Interviewer: The target is a helix-turn-helix transcriptional regulator from Micrococcales: MPETPKAMFARRLREERKAAGLTQVGVGELISRRLGVTIDGTAVTRIERGERSVKLEEAVAAAQALGVPLAALVSDEAPEVARLSELKAALRQQEGRAATAHAEILQAQAAMVHIEQEIEQLEAAGGS

The starting nanobody, numbered sequentially, is: QVQLQESGGGLVQAGGSLRLSCAASGGTSSIFNMAWFRQAPGKAREFAAGINLKDGSTDYEDSVKGRFTISRDNAKNTMYLQMNSLKPEDTAVYYCAAIAYIEYRGYRIVGRERYWGKGTQVTVSS

Designer: Every structure and binding effect we discuss is a computational prediction, not a measurement.

Interviewer: Would F32Y, S57N and Y115L tighten or loosen the grip on the target?

Designer: Loosen it greatly, the predictions say. The binder's Phe32 in CDR1 rests against target Leu22, Gly26 and Leu30, while positions 57 and 115 make only glancing contact. No reliable pose emerges for the variant, so the cause is unclear.

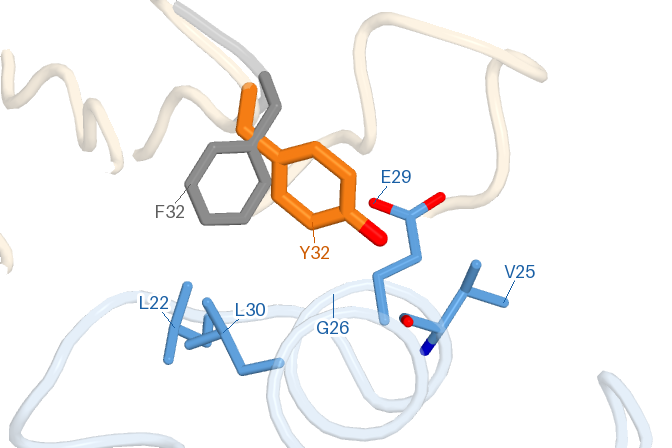
F32Y overlaid near target Leu22, Gly26 and Leu30, with old side chains gray, new ones orange and target residues blue. Throughout, dashed lines are the polar contacts of just the one model drawn; only those that persist from model to model count as bonds in the text.

Interviewer: Will N33F, N52D, G111P and Y115F let the binder engage more strongly?

Designer: No, far less strongly, by prediction. The binder's Asn33 hydrogen-bonds to target Gly21 and Thr23, which a phenylalanine side chain cannot do. Asn52 bonds to target Glu29, which might repel an aspartate.

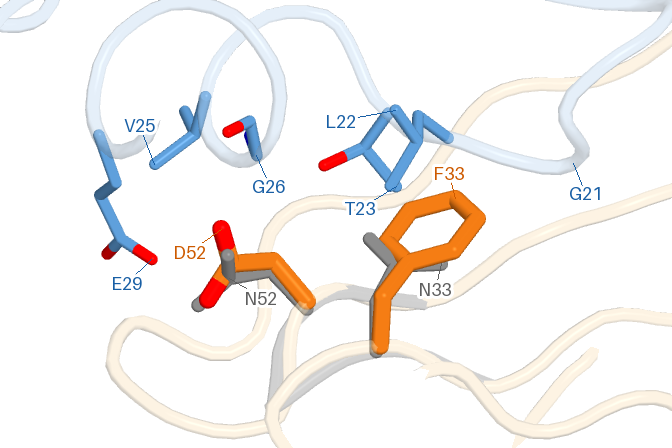
N33F and N52D overlaid near target Gly21, Thr23 and Glu29.

Interviewer: Do N33Y, N52Q, D55M and E113Q improve or worsen binding?

Designer: They worsen predicted binding sharply, leaving no convincing pose. A ring at binder position 33 may crowd the target's Gly21–Thr23 loop, though the other substitutions could contribute.

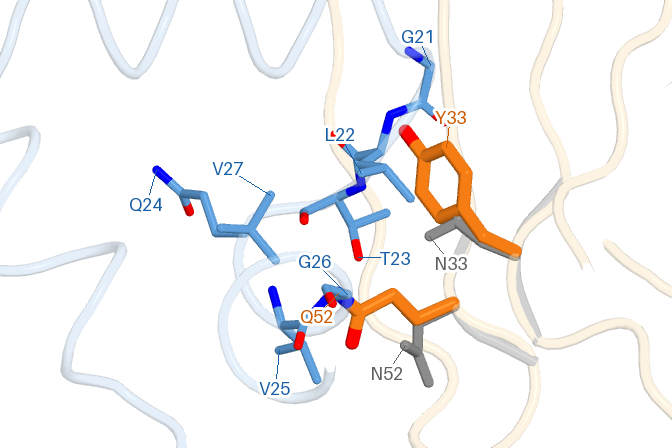
N33Y and N52Q overlaid near target Gly21, Thr23 and Val25.

Interviewer: Would Y101P and R112P, in CDR3, tighten or loosen the grip?

Designer: Neither, in the prediction, so the parent sequence stays. As the pose shifts, binder position 101 loses target Glu29 and Leu30 but keeps Arg33. Pro112 packs against target Leu66, replacing arginine's hydrogen bond to that backbone. Those bonds seem dispensable.

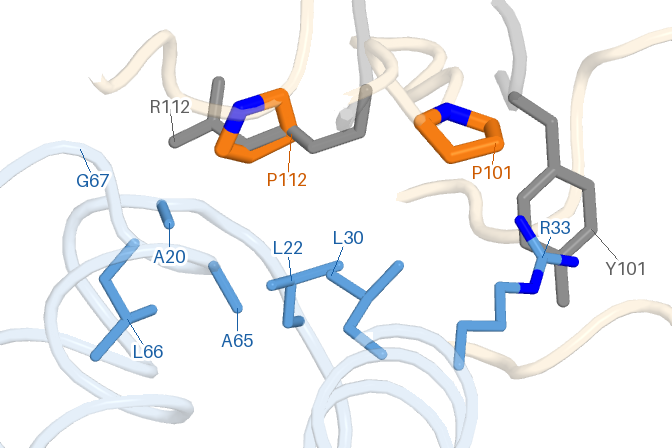
R112P and Y101P near target Leu30, Arg33 and Leu66.

Interviewer: Will Y107T and I109W make it engage more strongly?

Designer: Yes, more strongly as modelled, and this becomes the parent sequence. Binder position 107 has no lasting contact either way. Ile109 only grazes target Arg33, whereas Trp109, in a shifted pose, lies against Arg34 and Gln64. Its broad ring plausibly covers more surface.

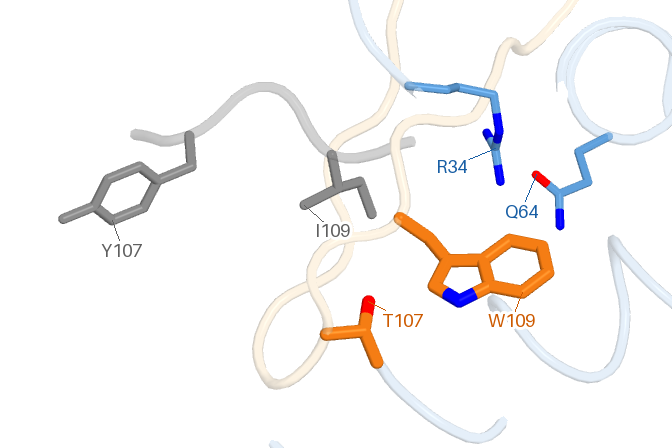
I109W and Y107T with target Arg34 and Gln64.

Interviewer: Can you tell me whether D59F, Y101N and Y104F improve or worsen binding?

Designer: They worsen it greatly, by prediction. Phenylalanine cannot keep binder Asp59's salt bridge to target Arg17, and asparagine offers less than Tyr101 for packing on target Leu30 and Arg33. Either loss could matter.

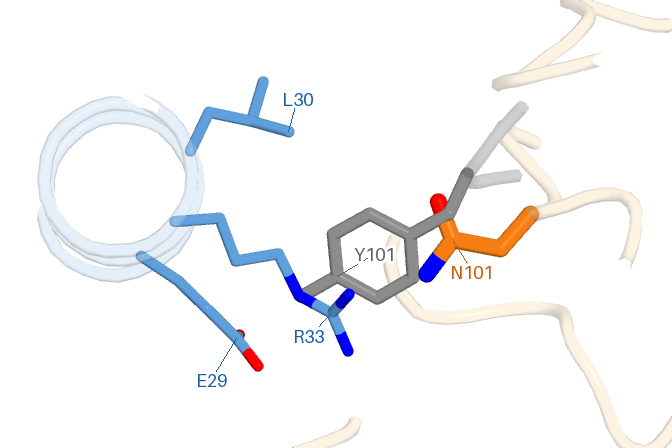
Y101N overlaid near target Glu29, Leu30 and Arg33.

Interviewer: Would F32Y, N33S, Y101I and R112P tighten or loosen the grip?

Designer: Tighten it, as computed, and all are carried forward. The binder's Tyr32 keeps the ring packing and adds hydrogen bonds to target Glu29 and the Gly26 backbone, so F32Y alone probably doesn't explain the first round. Ser33 holds only target Gly21, but the pose shifts and binder Ser57 picks up Thr23. Ile101 and Pro112 give up hydrogen bonds and rest on target Leu30 and Leu66 respectively, suitably nonpolar partners. The credit can't be divided.

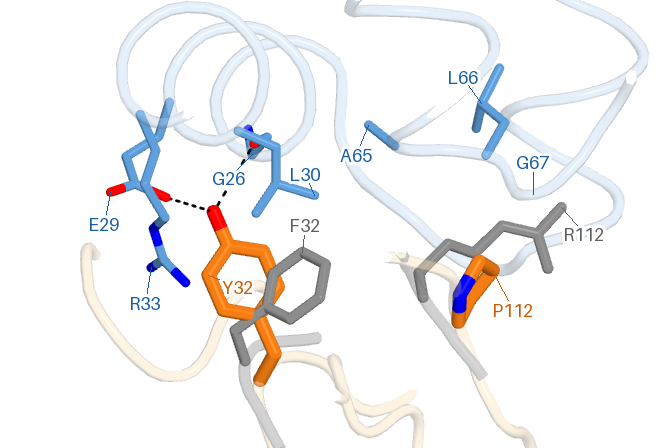
F32Y and R112P near target Gly26, Glu29 and Leu66.

Interviewer: Will K54R, S57G and W109Y strengthen engagement?

Designer: No, it is predicted to be much weaker. Glycine removes the binder's Ser57 hydroxyl, which bonds to target Thr23. Binder Lys54 pairs with target Glu29 but sits near positive Arg33, where arginine may fit poorly. Trp109 only brushes the target at this stage.

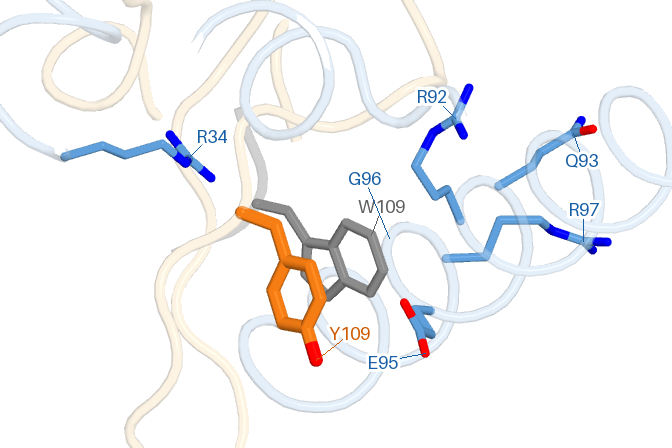
W109Y near target Arg34 and Gln93.

Interviewer: Do Y32F, S33N, T107Y and P112R improve or worsen binding?

Designer: They worsen it, in the model. These reversions restore the binder's hydrogen bonds from Asn33 to target Thr23 and from Arg112 to Leu66. But position 32 loses its hydrogen bonds, Ser57 releases Thr23, and Ile101 leaves target Leu30. Regaining old bonds apparently doesn't compensate.

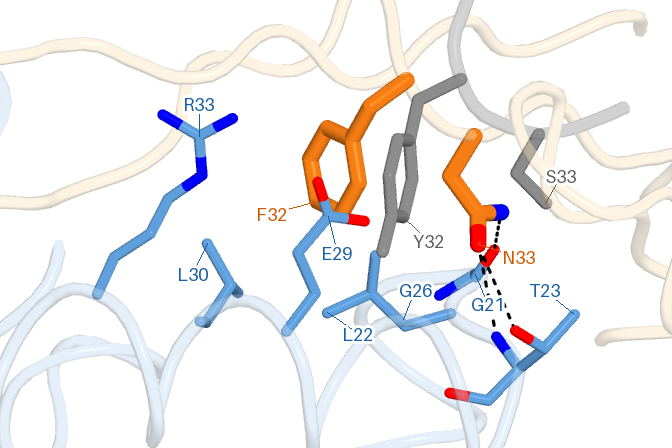
Y32F and S33N near target Thr23, Gly26 and Glu29.

Interviewer: Would I99N and E113D tighten or loosen the grip?

Designer: Loosen it severely, by prediction. The binder's Ile99 covers target Gly21 and Leu22, while Glu113 has no stable partner. I suspect a polar amide suits that nonpolar patch badly.

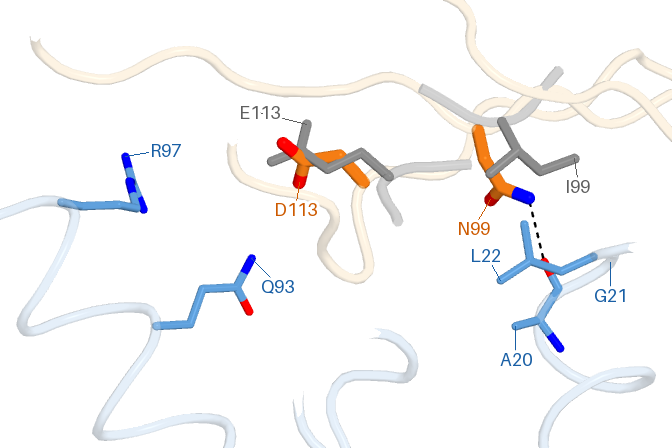
I99N and E113D near target Gly21, Leu22 and Gln93.

Interviewer: Will S33D, I99T and R105D let it engage more strongly?

Designer: No, far less strongly, as modelled. Binder position 99 again turns polar, and aspartate lacks the hydroxyl with which Ser33 likely donates to the target's Gly21 backbone. Binder Arg105 has no steady contact to lose.

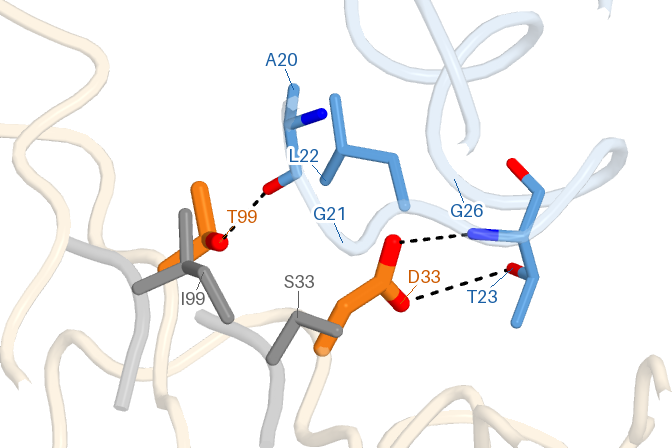
S33D and I99T near target Gly21, Leu22 and Thr23.

Interviewer: Do Y32F, E103D and E113I improve or worsen binding?

Designer: They worsen predicted binding. The binder's Phe32 still packs but cannot hydrogen-bond, and the shorter Asp103 loses Glu103's salt bridge to target Arg33. Ile113 merely skims target Gln93. Both rounds removing the Tyr32 hydroxyl fall back, suggesting it helps.

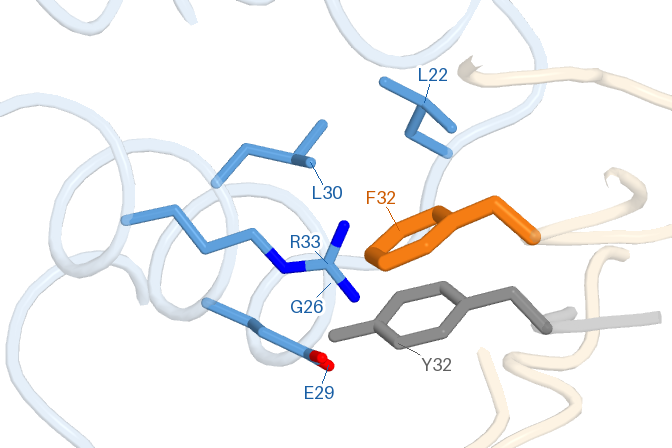
Y32F near target Gly26, Glu29 and Arg33.

Interviewer: Would S33R and W109V tighten or loosen the grip?

Designer: Loosen it a great deal, the model says. Arginine may be too long for binder Ser33's spot against target Gly21. Valine also removes the Trp109 ring, though its contact with target Arg34 is faint.

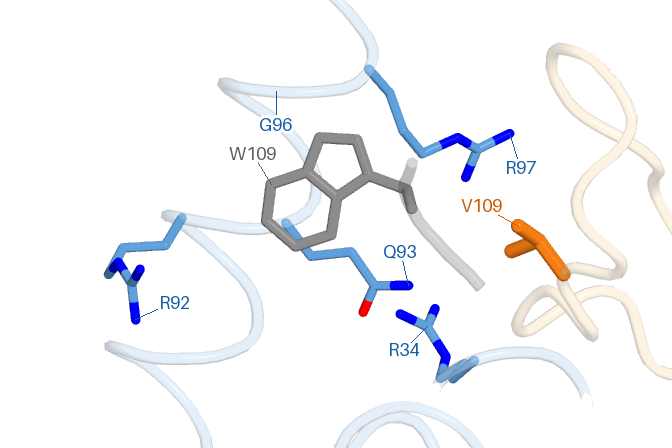
W109V overlaid near target Arg34 and Gln93.

Interviewer: Will A35Y, Y104T, R105K and W109L strengthen engagement?

Designer: No, the prediction is far weaker. These binder positions touch the target lightly or not at all, so contacts explain little. Tyrosine might overfill the space between binder Ala35 and target Gly21.

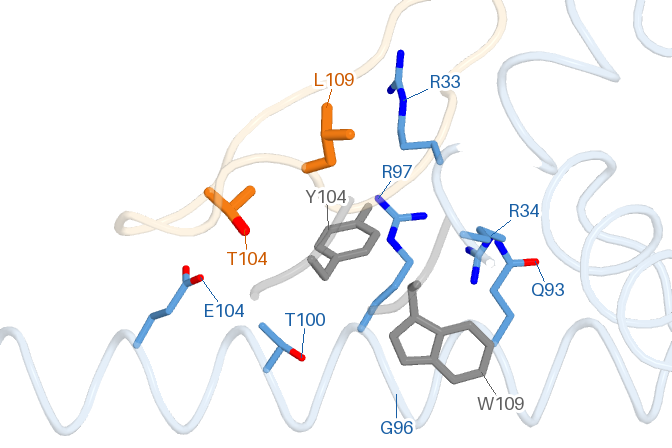
W109L and Y104T overlaid near target Arg33 and Arg34.

Interviewer: Do S33E, A35V and R114L improve or worsen binding?

Designer: They worsen it greatly, as computed. The binder gains charge and bulk beside target Gly21. Leucine's side chain also cannot replace binder Arg114's hydrogen bond to the target's Ala19 backbone. Any of these might be responsible.

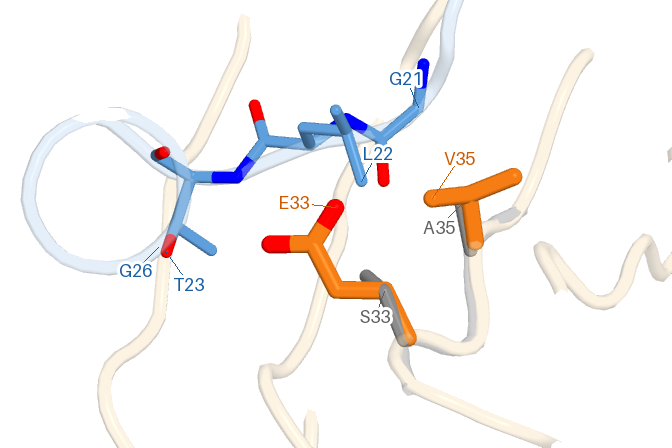
S33E and A35V overlaid near target Gly21 and Thr23.

Interviewer: Would D55N, Y104I and R108G tighten or loosen the grip?

Designer: Tighten it, by prediction, giving a new parent sequence. The binder's Asp55 only grazes target Val25, whereas neutral Asn55 hydrogen-bonds to Glu29, which would repel an acid. Arg108 barely reaches target Arg34, but Gly108 bonds through its backbone to target Gln64, perhaps helped by flexibility. Position 104 has no steady contact either way.

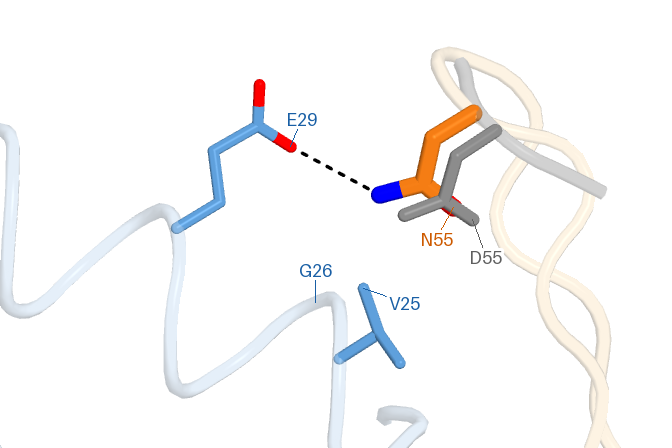
D55N near target Val25, Gly26 and Glu29.

Interviewer: Will S57Q and W109N let it engage more strongly?

Designer: No, much less strongly, as modelled. In the parent sequence, Trp109 now lies across target Ala63, Gln64, Val68 and Pro69, a largely nonpolar surface asparagine would cover poorly. Glutamine may also be too long to copy binder Ser57's bond to target Thr23.

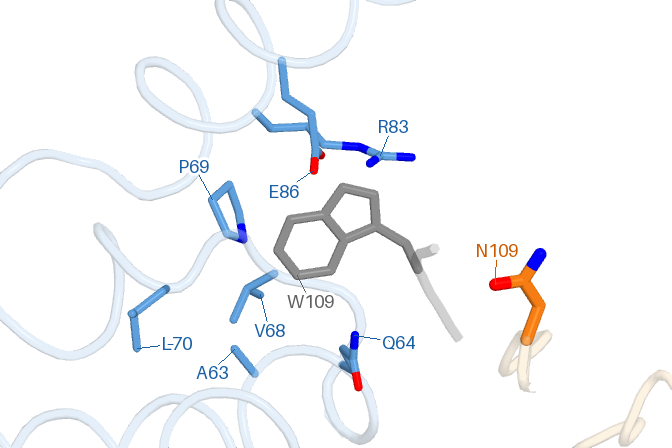
W109N overlaid near target Ala63, Gln64, Val68 and Pro69.

Interviewer: Which design comes out best?

Designer: The one carrying F32Y, N33S, D55N, Y101I, Y104I, Y107T, R108G, I109W and R112P. Its predicted binding is far better than the start's, with moderate confidence in the interface: QVQLQESGGGLVQAGGSLRLSCAASGGTSSIYSMAWFRQAPGKAREFAAGINLKNGSTDYEDSVKGRFTISRDNAKNTMYLQMNSLKPEDTAVYYCAAIAIIEIRGTGWVGPERYWGKGTQVTVSS

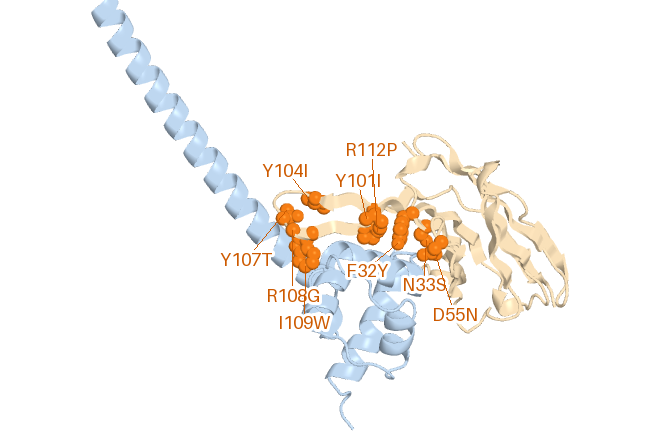
The final complex, with the target pale blue, the binder pale orange and substituted side chains as orange spheres.

Interviewer: What does this target want from a binder?

Designer: The predictions favor small residues facing the target's Gly21–Thr23 loop, with serines at binder positions 33 and 57, and neutral hydrogen-bond donors, Tyr32 and Asn55, for its Glu29. They favor nonpolar side chains at 99, 101, 109 and 112, covering target Leu22, Leu30, the Val68 patch and Leu66, with Gly108's backbone meeting Gln64.

The binder's Asp59, Glu61 and Asp62 pair with target Arg17, Lys18 and Arg14, while its Phe37, Phe47 and Arg114 hold the stretch from Lys18 to Gly21. The predictions argue against bulk or charge at 33, enlarging 35, making 99 polar and giving up Trp109, though no round tests a substitution alone.